User: A tryptophan near the end of the target chain lies beside a largely helical binding site. The target is a regulatory protein from Salmonella enterica, possibly a single domain of it. How does this three-helix minibinder sit there?

Target: MNLLQMDMNLLKVLYVLLETGSTGKTAQKLALSPSAVSHALMRLRDALHDPLFRREGNRQIPTPYAQALRDKLTPVFVSLNGGAVWR

Starting binder: SEEERRRRTYELFDEIMNELAELVEEIRRGEVEDREEAERRLREKMRRLLIREMGELYGGDPERAAEVAERVFRVLMSVLDLIFERIERHQ

Folding the sequences together gives this model.
């Protein structure tokens, strides 16, 4: 397992962005600047070799790979949130 | 409140990522012999962390917190496998 190639803190940014579909809302939820969120997304795209999102009009639409990551990460956040539905 | 619960959940996720970063450093220092040992260390880190941090949420029941920790560990390993399969495929 080659954990040295990716900053694990970026996974939180990815998951919140998958949840919100918005870099602005993600920045608000994580107390980051919008530019910090955009930079994190660029680093994730480079590390994972996937666009993760495609813009469609005014929305960010996750790629199939990003969707698979969301599906796997959701139970983690549900468990950490005490079993309540994560929204 | 919902906002406070969400903030706590994000903070717990940060702590989990810090434990993972610690494991990566142990591996870099040559302290971990193989994948099985890495998984054992991560599982123990998750159990220790989540028993400590989530005991209040489950009425102070450490065994229930430990069950959650094991579930989180298993899911986290599957996430990491998916991520590193993608990285290795493109290198």
């Amino acid at each position: 397992m080659n954990l040295l190639q990716m900053d694990m803190n970026l996974l939180k940014v990815l998951y919140v962005l998958l949840e919100t579909g918005s870099t602005g809302k993600t920045a608000q939820k994580l107390a980051l600047s919008p530019s910090a969120v955009s930079h994190a997304l660029m680093r994730l795209r480079d590390a994972l070799h996937d666009p993760l999102f495609r813009r469609e009009g005014n929305r960010q639409i996750p790629t199939p790979y990003a969707q698979a990551l969301r599906d796997k990460l959701t139970p983690v956040f549900v468990s950490l949130n005490g079993g309540a539905v994560w929204r | 409140s919902e906002e406070e619960r969400r903030r706590r959940t994000y903070e717990l996720f940060d702590e989990i990522m810090n434990e993972l970063a610690e494991l990566v450093e142990e591996i870099r220092r040559g302290e971990v012999e193989d994948r099985e040992e890495a998984e054992r260390r991560l599982r123990e880190k998750m159990r220790r962390l989540l028993i400590r941090e989530m005991g209040e949420l489950y009425g102070g029941d450490p065994e229930r917190a430990a069950e959650v920790a094991e579930r989180v560990f298993r899911v986290l390993m599957s996430v990491l496998d998916l991520i590193f399969e993608r990285i290795e495929r493109h290198q």

Reply: The structures are models, so every effect on binding is a prediction rather than a measurement. Binder helix 1 runs past target W86, L80, K12 and M8, while helix 3 lies along target V76, K72, Y65 and L48.

User: What does R6P+H90N do? Binder R6 rests on target W86, near the like charge of K29, and binder H90 touches target H49.

Reply: The modelled interface deteriorates, and the binder has no reliable placement. Proline may disturb helix 1, but its effect cannot be separated from that of H90N.

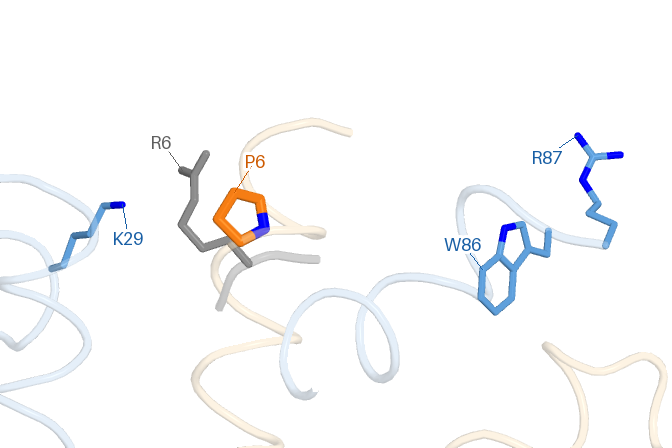
R6P near target K29, W86 and R87, with the old side chain gray, the new one orange and target residues blue. The close-ups each come from a single predicted structure, whose polar contacts are dashed; the text follows the consensus of the predictions, so the two can differ.

User: And V68L? This helix 3 valine sits against target S79.

Reply: Computed binding goes down, with no dependable pose. Leucine is also hydrophobic but reaches farther, so the space may be too tight for it.

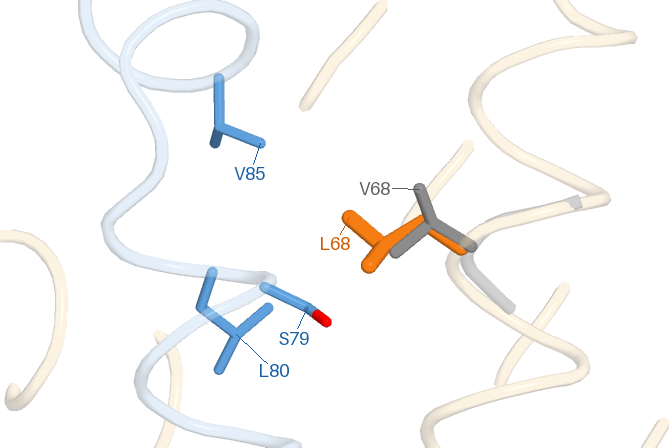
V68L beside target S79, L80 and V85.

User: How about R6F+L80F? Binder R6 lies on target W86, and binder L80, in helix 3, grazes target L3 and M8.

Reply: The pair is predicted to be very harmful, leaving the binding mode uncertain. Either ring could crowd its surroundings, and this variant does not show which matters.

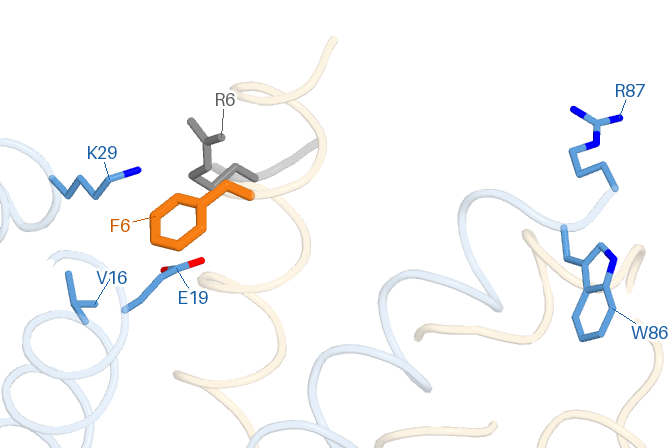
R6F with target V16, E19, K29, W86 and R87.

User: Y58L changes a helix 2 tyrosine that only brushes target S79, G82 and G83. What follows?

Reply: Computed binding drops sharply, and no convincing pose emerges. Such light contacts hardly explain the loss, though the ring may also support the binder's own fold.

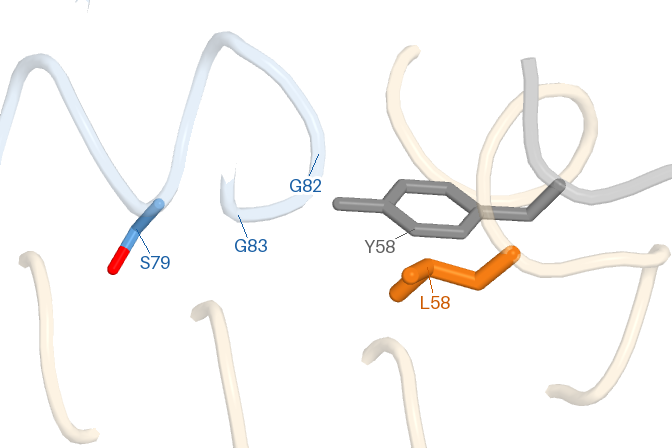
Y58L near target S79, G82 and G83.

User: What about T9S? Binder T9 nestles against target L80 and W86 and hydrogen-bonds to N81.

Reply: It is computed to be strongly unfavorable, with the binder's position unresolved. Serine keeps the hydroxyl but lacks the methyl group, which suggests that threonine's nonpolar bulk matters here.

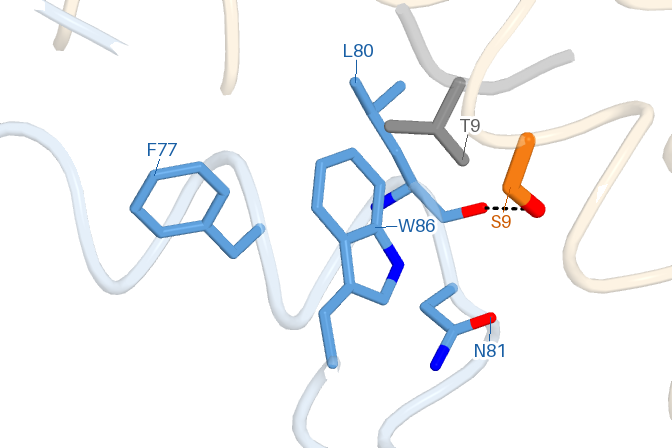
T9S among target F77, L80, N81 and W86.

User: And R5K? Binder R5 leans on target N81 and hydrogen-bonds to its backbone.

Reply: The modelled interface deteriorates badly, yielding no trustworthy pose. Both residues are positive, so arginine's reach or its flat, hydrogen-bonding tip probably matters beyond charge.

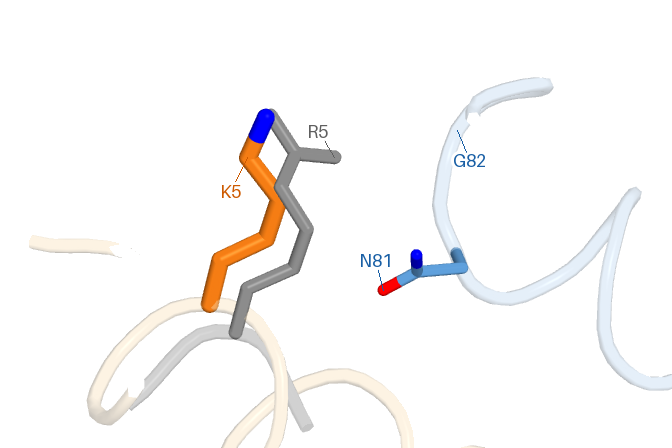
R5K, laid onto the earlier design's pose, beside target N81 and G82.

User: In M17T+V79Q, binder M17 starts against target M8 and L11, and binder V79 against target K72 and L73. How does it fare?

Reply: It is predicted to destabilize the complex greatly, and the pose is uncertain. Both substitutions put polar groups into hydrophobic contacts, so either could be responsible.

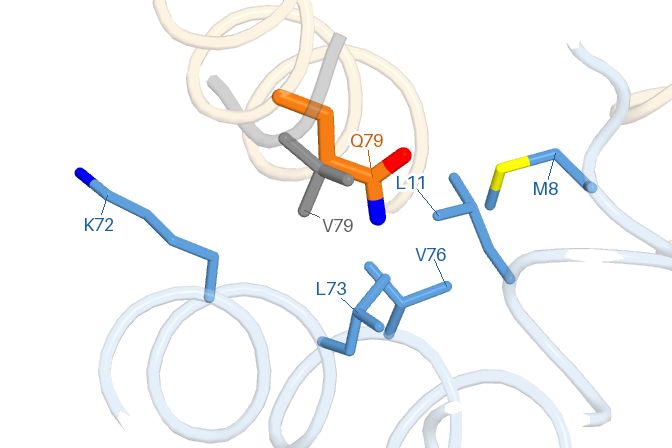
V79Q with target M8, L11, K72, L73 and V76.

User: What happens with R86Y? Binder R86, in helix 3, lies along target L48 and Y65 and forms a salt bridge with D50.

Reply: Computed binding falls steeply, without a settled pose. Tyrosine cannot supply the positive charge that pairs with target D50, a likely reason for the loss.

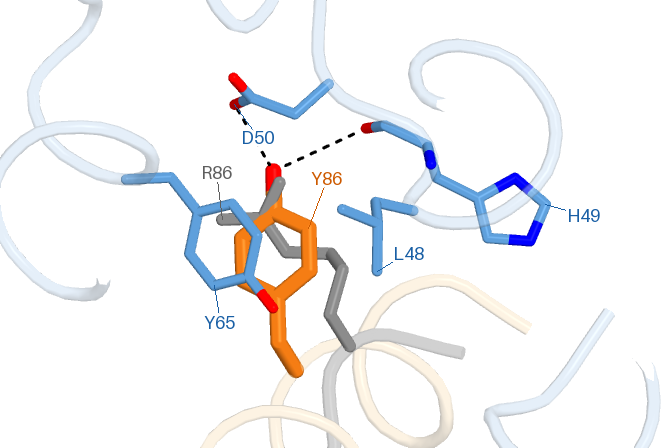
R86Y beside target L48, H49, D50 and Y65.

User: And R71T+V79D? Binder R71 skims target S79, while binder V79 meets target K72 and L73.

Reply: This is computed to be highly unfavorable, and the binder is not placed reliably. Burying aspartate beside a leucine is probably costly even with a lysine nearby. That fits the glutamine result, although neither variant changes position 79 alone.

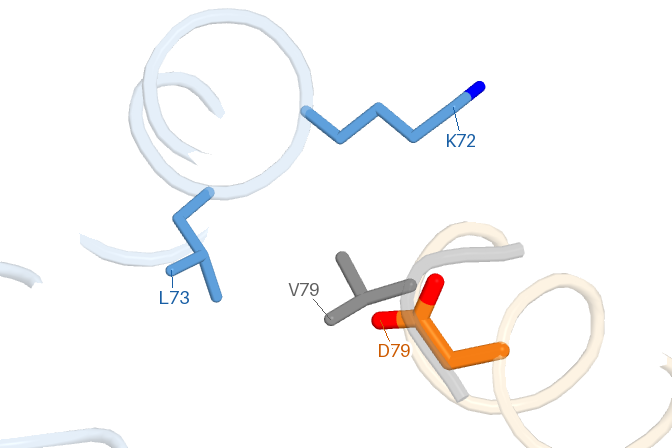
V79D, laid onto the earlier design's pose, near target K72 and L73.

User: What does Y10L do? This helix 1 tyrosine spans target K12, V16, L30, F77 and W86.

Reply: The modelled interface improves greatly, making this the best design so far. Leucine keeps target K12, L30 and W86 but gives up V16 and F77. Binder R6 gains a backbone hydrogen bond to target W86 and contact with R87, and binder I83 reaches target M6. The smaller side chain may let the neighboring parts settle together better.

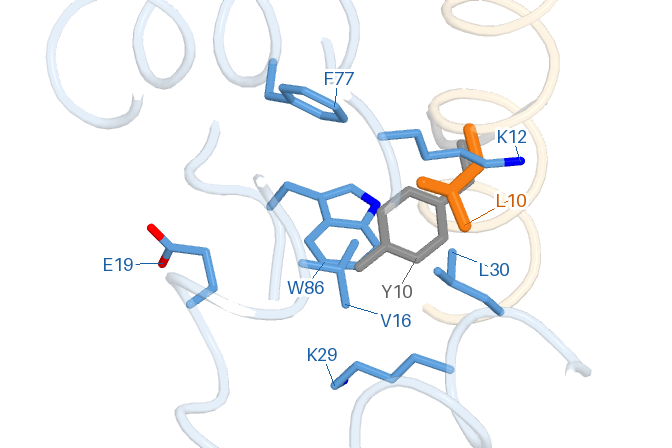
Y10L among target K12, V16, E19, K29, L30, F77 and W86.

User: With L10 carried forward, what about R6E+E25D? Binder R6 now holds target W86 and R87, still near K29, and binder E25 has no lasting target contact.

Reply: The pair is predicted to be very harmful. Binder E6 forms a salt bridge with target K29 and still touches W86, but the hydrogen bonds to W86 and R87 disappear, and binder T9 loses W86. Binder D25 stays clear of the target. The new charge pairing apparently cannot replace arginine's hold on the tail, though D25 may contribute.

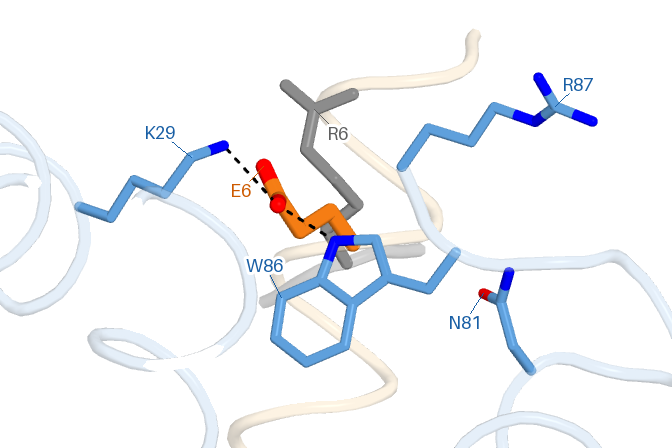
R6E with target K29, N81, W86 and R87.

User: And R5L+Y58R? Here binder R5 touches target N81, while binder Y58 contacts target G82 and hydrogen-bonds to the backbones of S79 and G83.

Reply: Computed binding goes far down, with no credible pose. Each position also fares poorly when changed alone, so both original side chains plausibly help seat this stretch of the target.

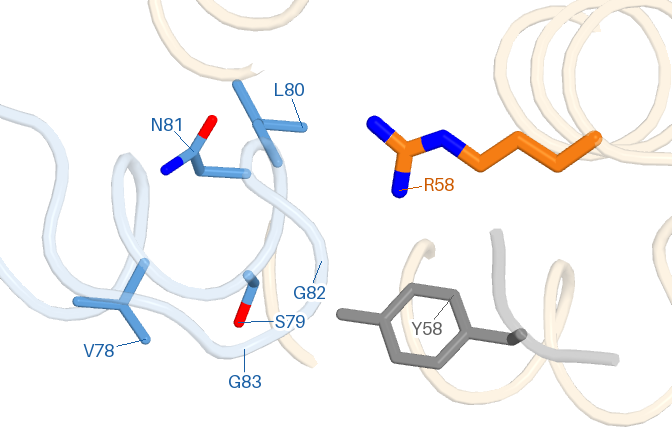
Y58R, laid onto the earlier design's pose, beside target V78, S79, L80, N81, G82 and G83.

User: How does F13Y+L80M fare? Binder F13 is surrounded by target L11, K12, V76, F77 and L80, and binder L80 touches target M8.

Reply: It is computed to be unfavorable. Binder Y13 hydrogen-bonds to the backbone of target M8 but loses L11 and V76, while binder M80 adds target L3. The hydroxyl may pull the ring out of its hydrophobic seat, although the methionine could share the blame.

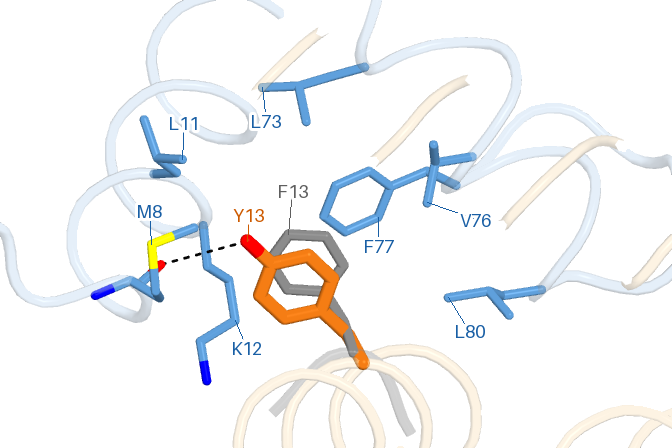
F13Y among target M8, L11, K12, L73, V76, F77 and L80.

User: What about M17W+R28Q? Binder M17 rests on target M8, and binder R28 now has no persistent contact.

Reply: The modelled interface deteriorates markedly. Binder W17 reaches target L3, M8 and L11, and binder Q28 grazes target N2. However, binder R6 loses R87 and its backbone bond to W86 on the target, and binder I83 loses target M6. The large ring may shift the whole binder, but its effect is not isolated.

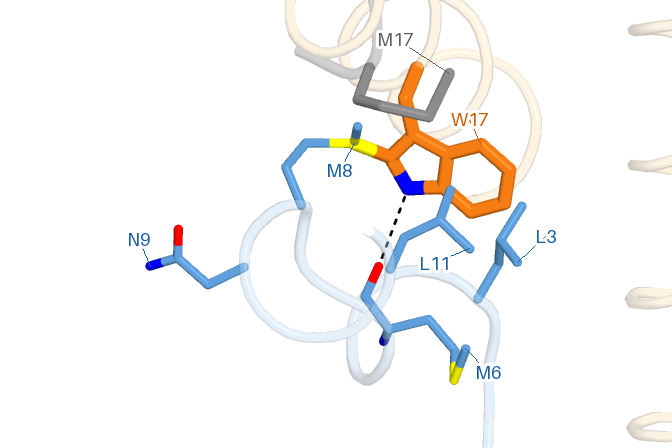
M17W with target L3, M6, M8, N9 and L11.

User: And N18Q+F84E? Binder N18, in helix 1, hydrogen-bonds to target N9, while binder F84, in helix 3, no longer touches the target consistently.

Reply: The pair is predicted to be helpful and becomes the best design so far. Binder Q18 has no lasting contact, and E84 brushes target M1, N2 and L3. Elsewhere, binder L50 meets target L80, binder I83 meets target L3, and binder E88 hydrogen-bonds to target N2. A polar side chain may suit the target's N-terminus, but neither substitution earns the credit alone.

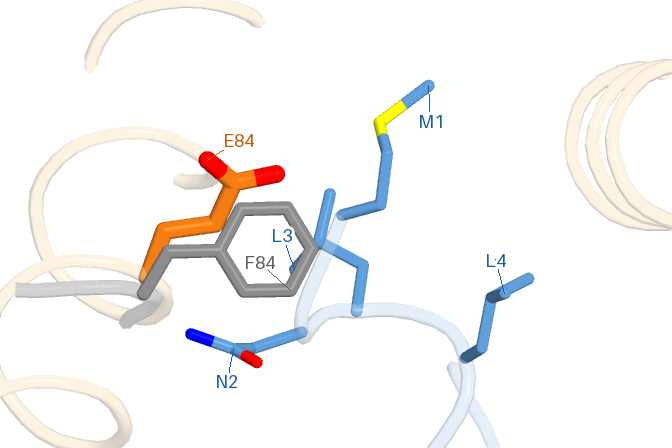
F84E near target M1, N2, L3 and L4.

User: Keeping those, what does R6V+R28K do? Binder R6 contacts and hydrogen-bonds to target W86 and R87, and binder R28 lightly touches target L4.

Reply: It is predicted to destabilize the complex severely. Binder V6 retains only contact with target W86, while K28 settles against target L4. Binder S78 loses target K72, and binder I83 loses target L3. As with glutamate, a weaker hold on the tail is a plausible cause, though position 6 never changes alone.

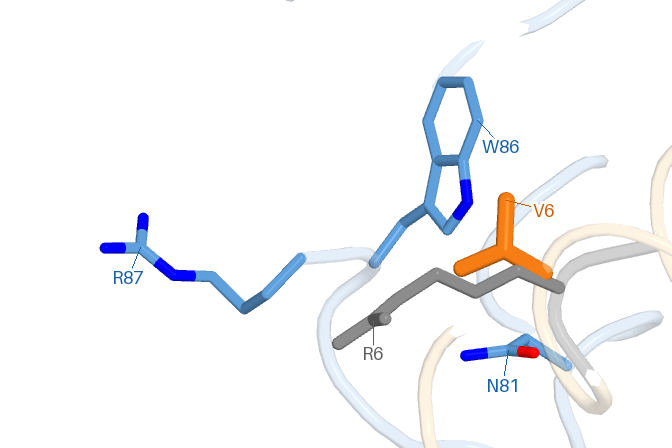
R6V beside target N81, W86 and R87.

User: What about L82F? This helix 3 leucine lies against target Y65, A68, L69 and K72, with a backbone hydrogen bond to Y65.

Reply: Computed binding goes up, so F82 joins the best design so far. The ring keeps those neighbors without the hydrogen bond, and binder R86 gains hydrogen bonds to the backbones of target L48 and H49. The broader side chain probably fills this surface better, outweighing lost links from binder L10, Y58 and S78 to target L30, S79 and K72, respectively.

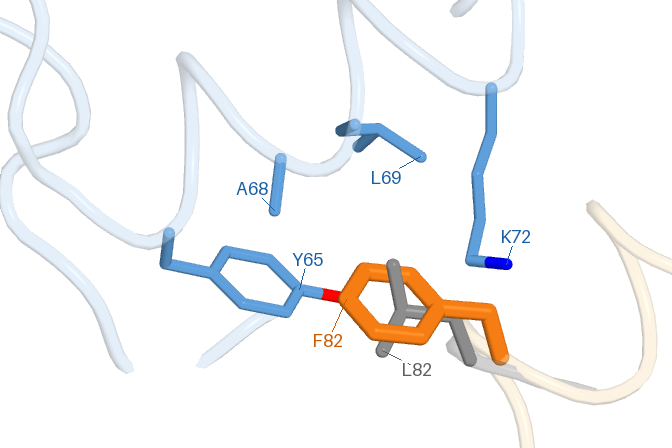
L82F against target Y65, A68, L69 and K72.

User: And M54V+I83K? Binder M54, in helix 2, touches target L80, and binder I83 sits among target M6, L11, L48 and L69.

Reply: The pair is predicted to be very harmful, and no reliable pose remains. Lysine would bring charge into a hydrophobic pocket, while valine may fall short of target L80. Either could account for it.

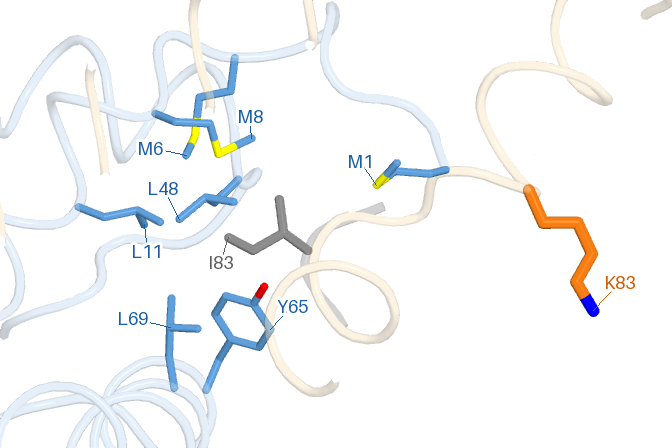
I83K, laid onto the earlier design's pose, with target M1, M6, M8, L11, L48, Y65 and L69.

User: What does L10Y do in this setting? Binder L10 currently touches target K12 and W86.

Reply: The modelled interface deteriorates. Tyrosine regains target V16, L30 and F77, and binder R5 bonds to the backbone of target N81. Yet position 10 loses target W86, and binder R6 loses its backbone bond to that tryptophan. This supports the inference that leucine accommodates the tail better.

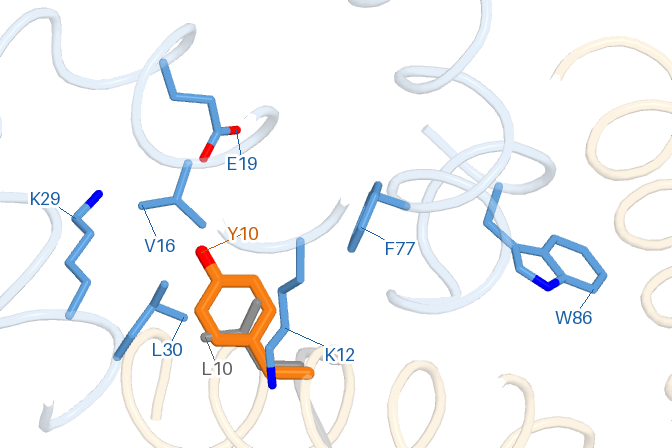
L10Y among target K12, V16, E19, K29, L30, F77 and W86.

User: Which design is best overall?

Reply: The one carrying Y10L+N18Q+L82F+F84E, with a confidently modelled interface and far better predicted binding than the start.

Final binder: SEEERRRRTLELFDEIMQELAELVEEIRRGEVEDREEAERRLREKMRRLLIREMGELYGGDPERAAEVAERVFRVLMSVLDFIEERIERHQ

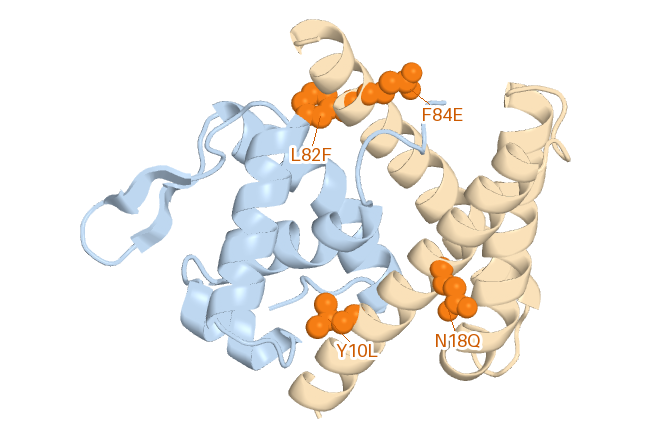
The whole final complex, with the target pale blue, the binder pale orange and side chains that differ from the start as orange spheres.

User: So what does this target want from a binder?

Reply: The predictions favor a hydrophobic center with well-placed polar groups at its edges. Binder F13, with L12, I16, L50 and M54, covers target L80, and binder M17 and L20 cover target M8. On helix 3, the models favor nonpolar V79 by target L73, aromatic F82 by target Y65 and L69, and I83 in the pocket around target L11 and L48.

At the edges, they favor binder R5, R6, T9 and the compact L10 around target N81 and W86, binder Y58 and V68 near target S79, and binder R86 paired with target D50. Binder Q18 and E84 are favored as a pair.

The predictions argue against polar or charged side chains at binder positions 79 and 83 and extra bulk at 10, 68 and perhaps 17, though the evidence at 17, 79 and 83 comes from paired substitutions. They also disfavor even conservative changes at 5 and 9, and local gains that cost the hold on target W86 and R87.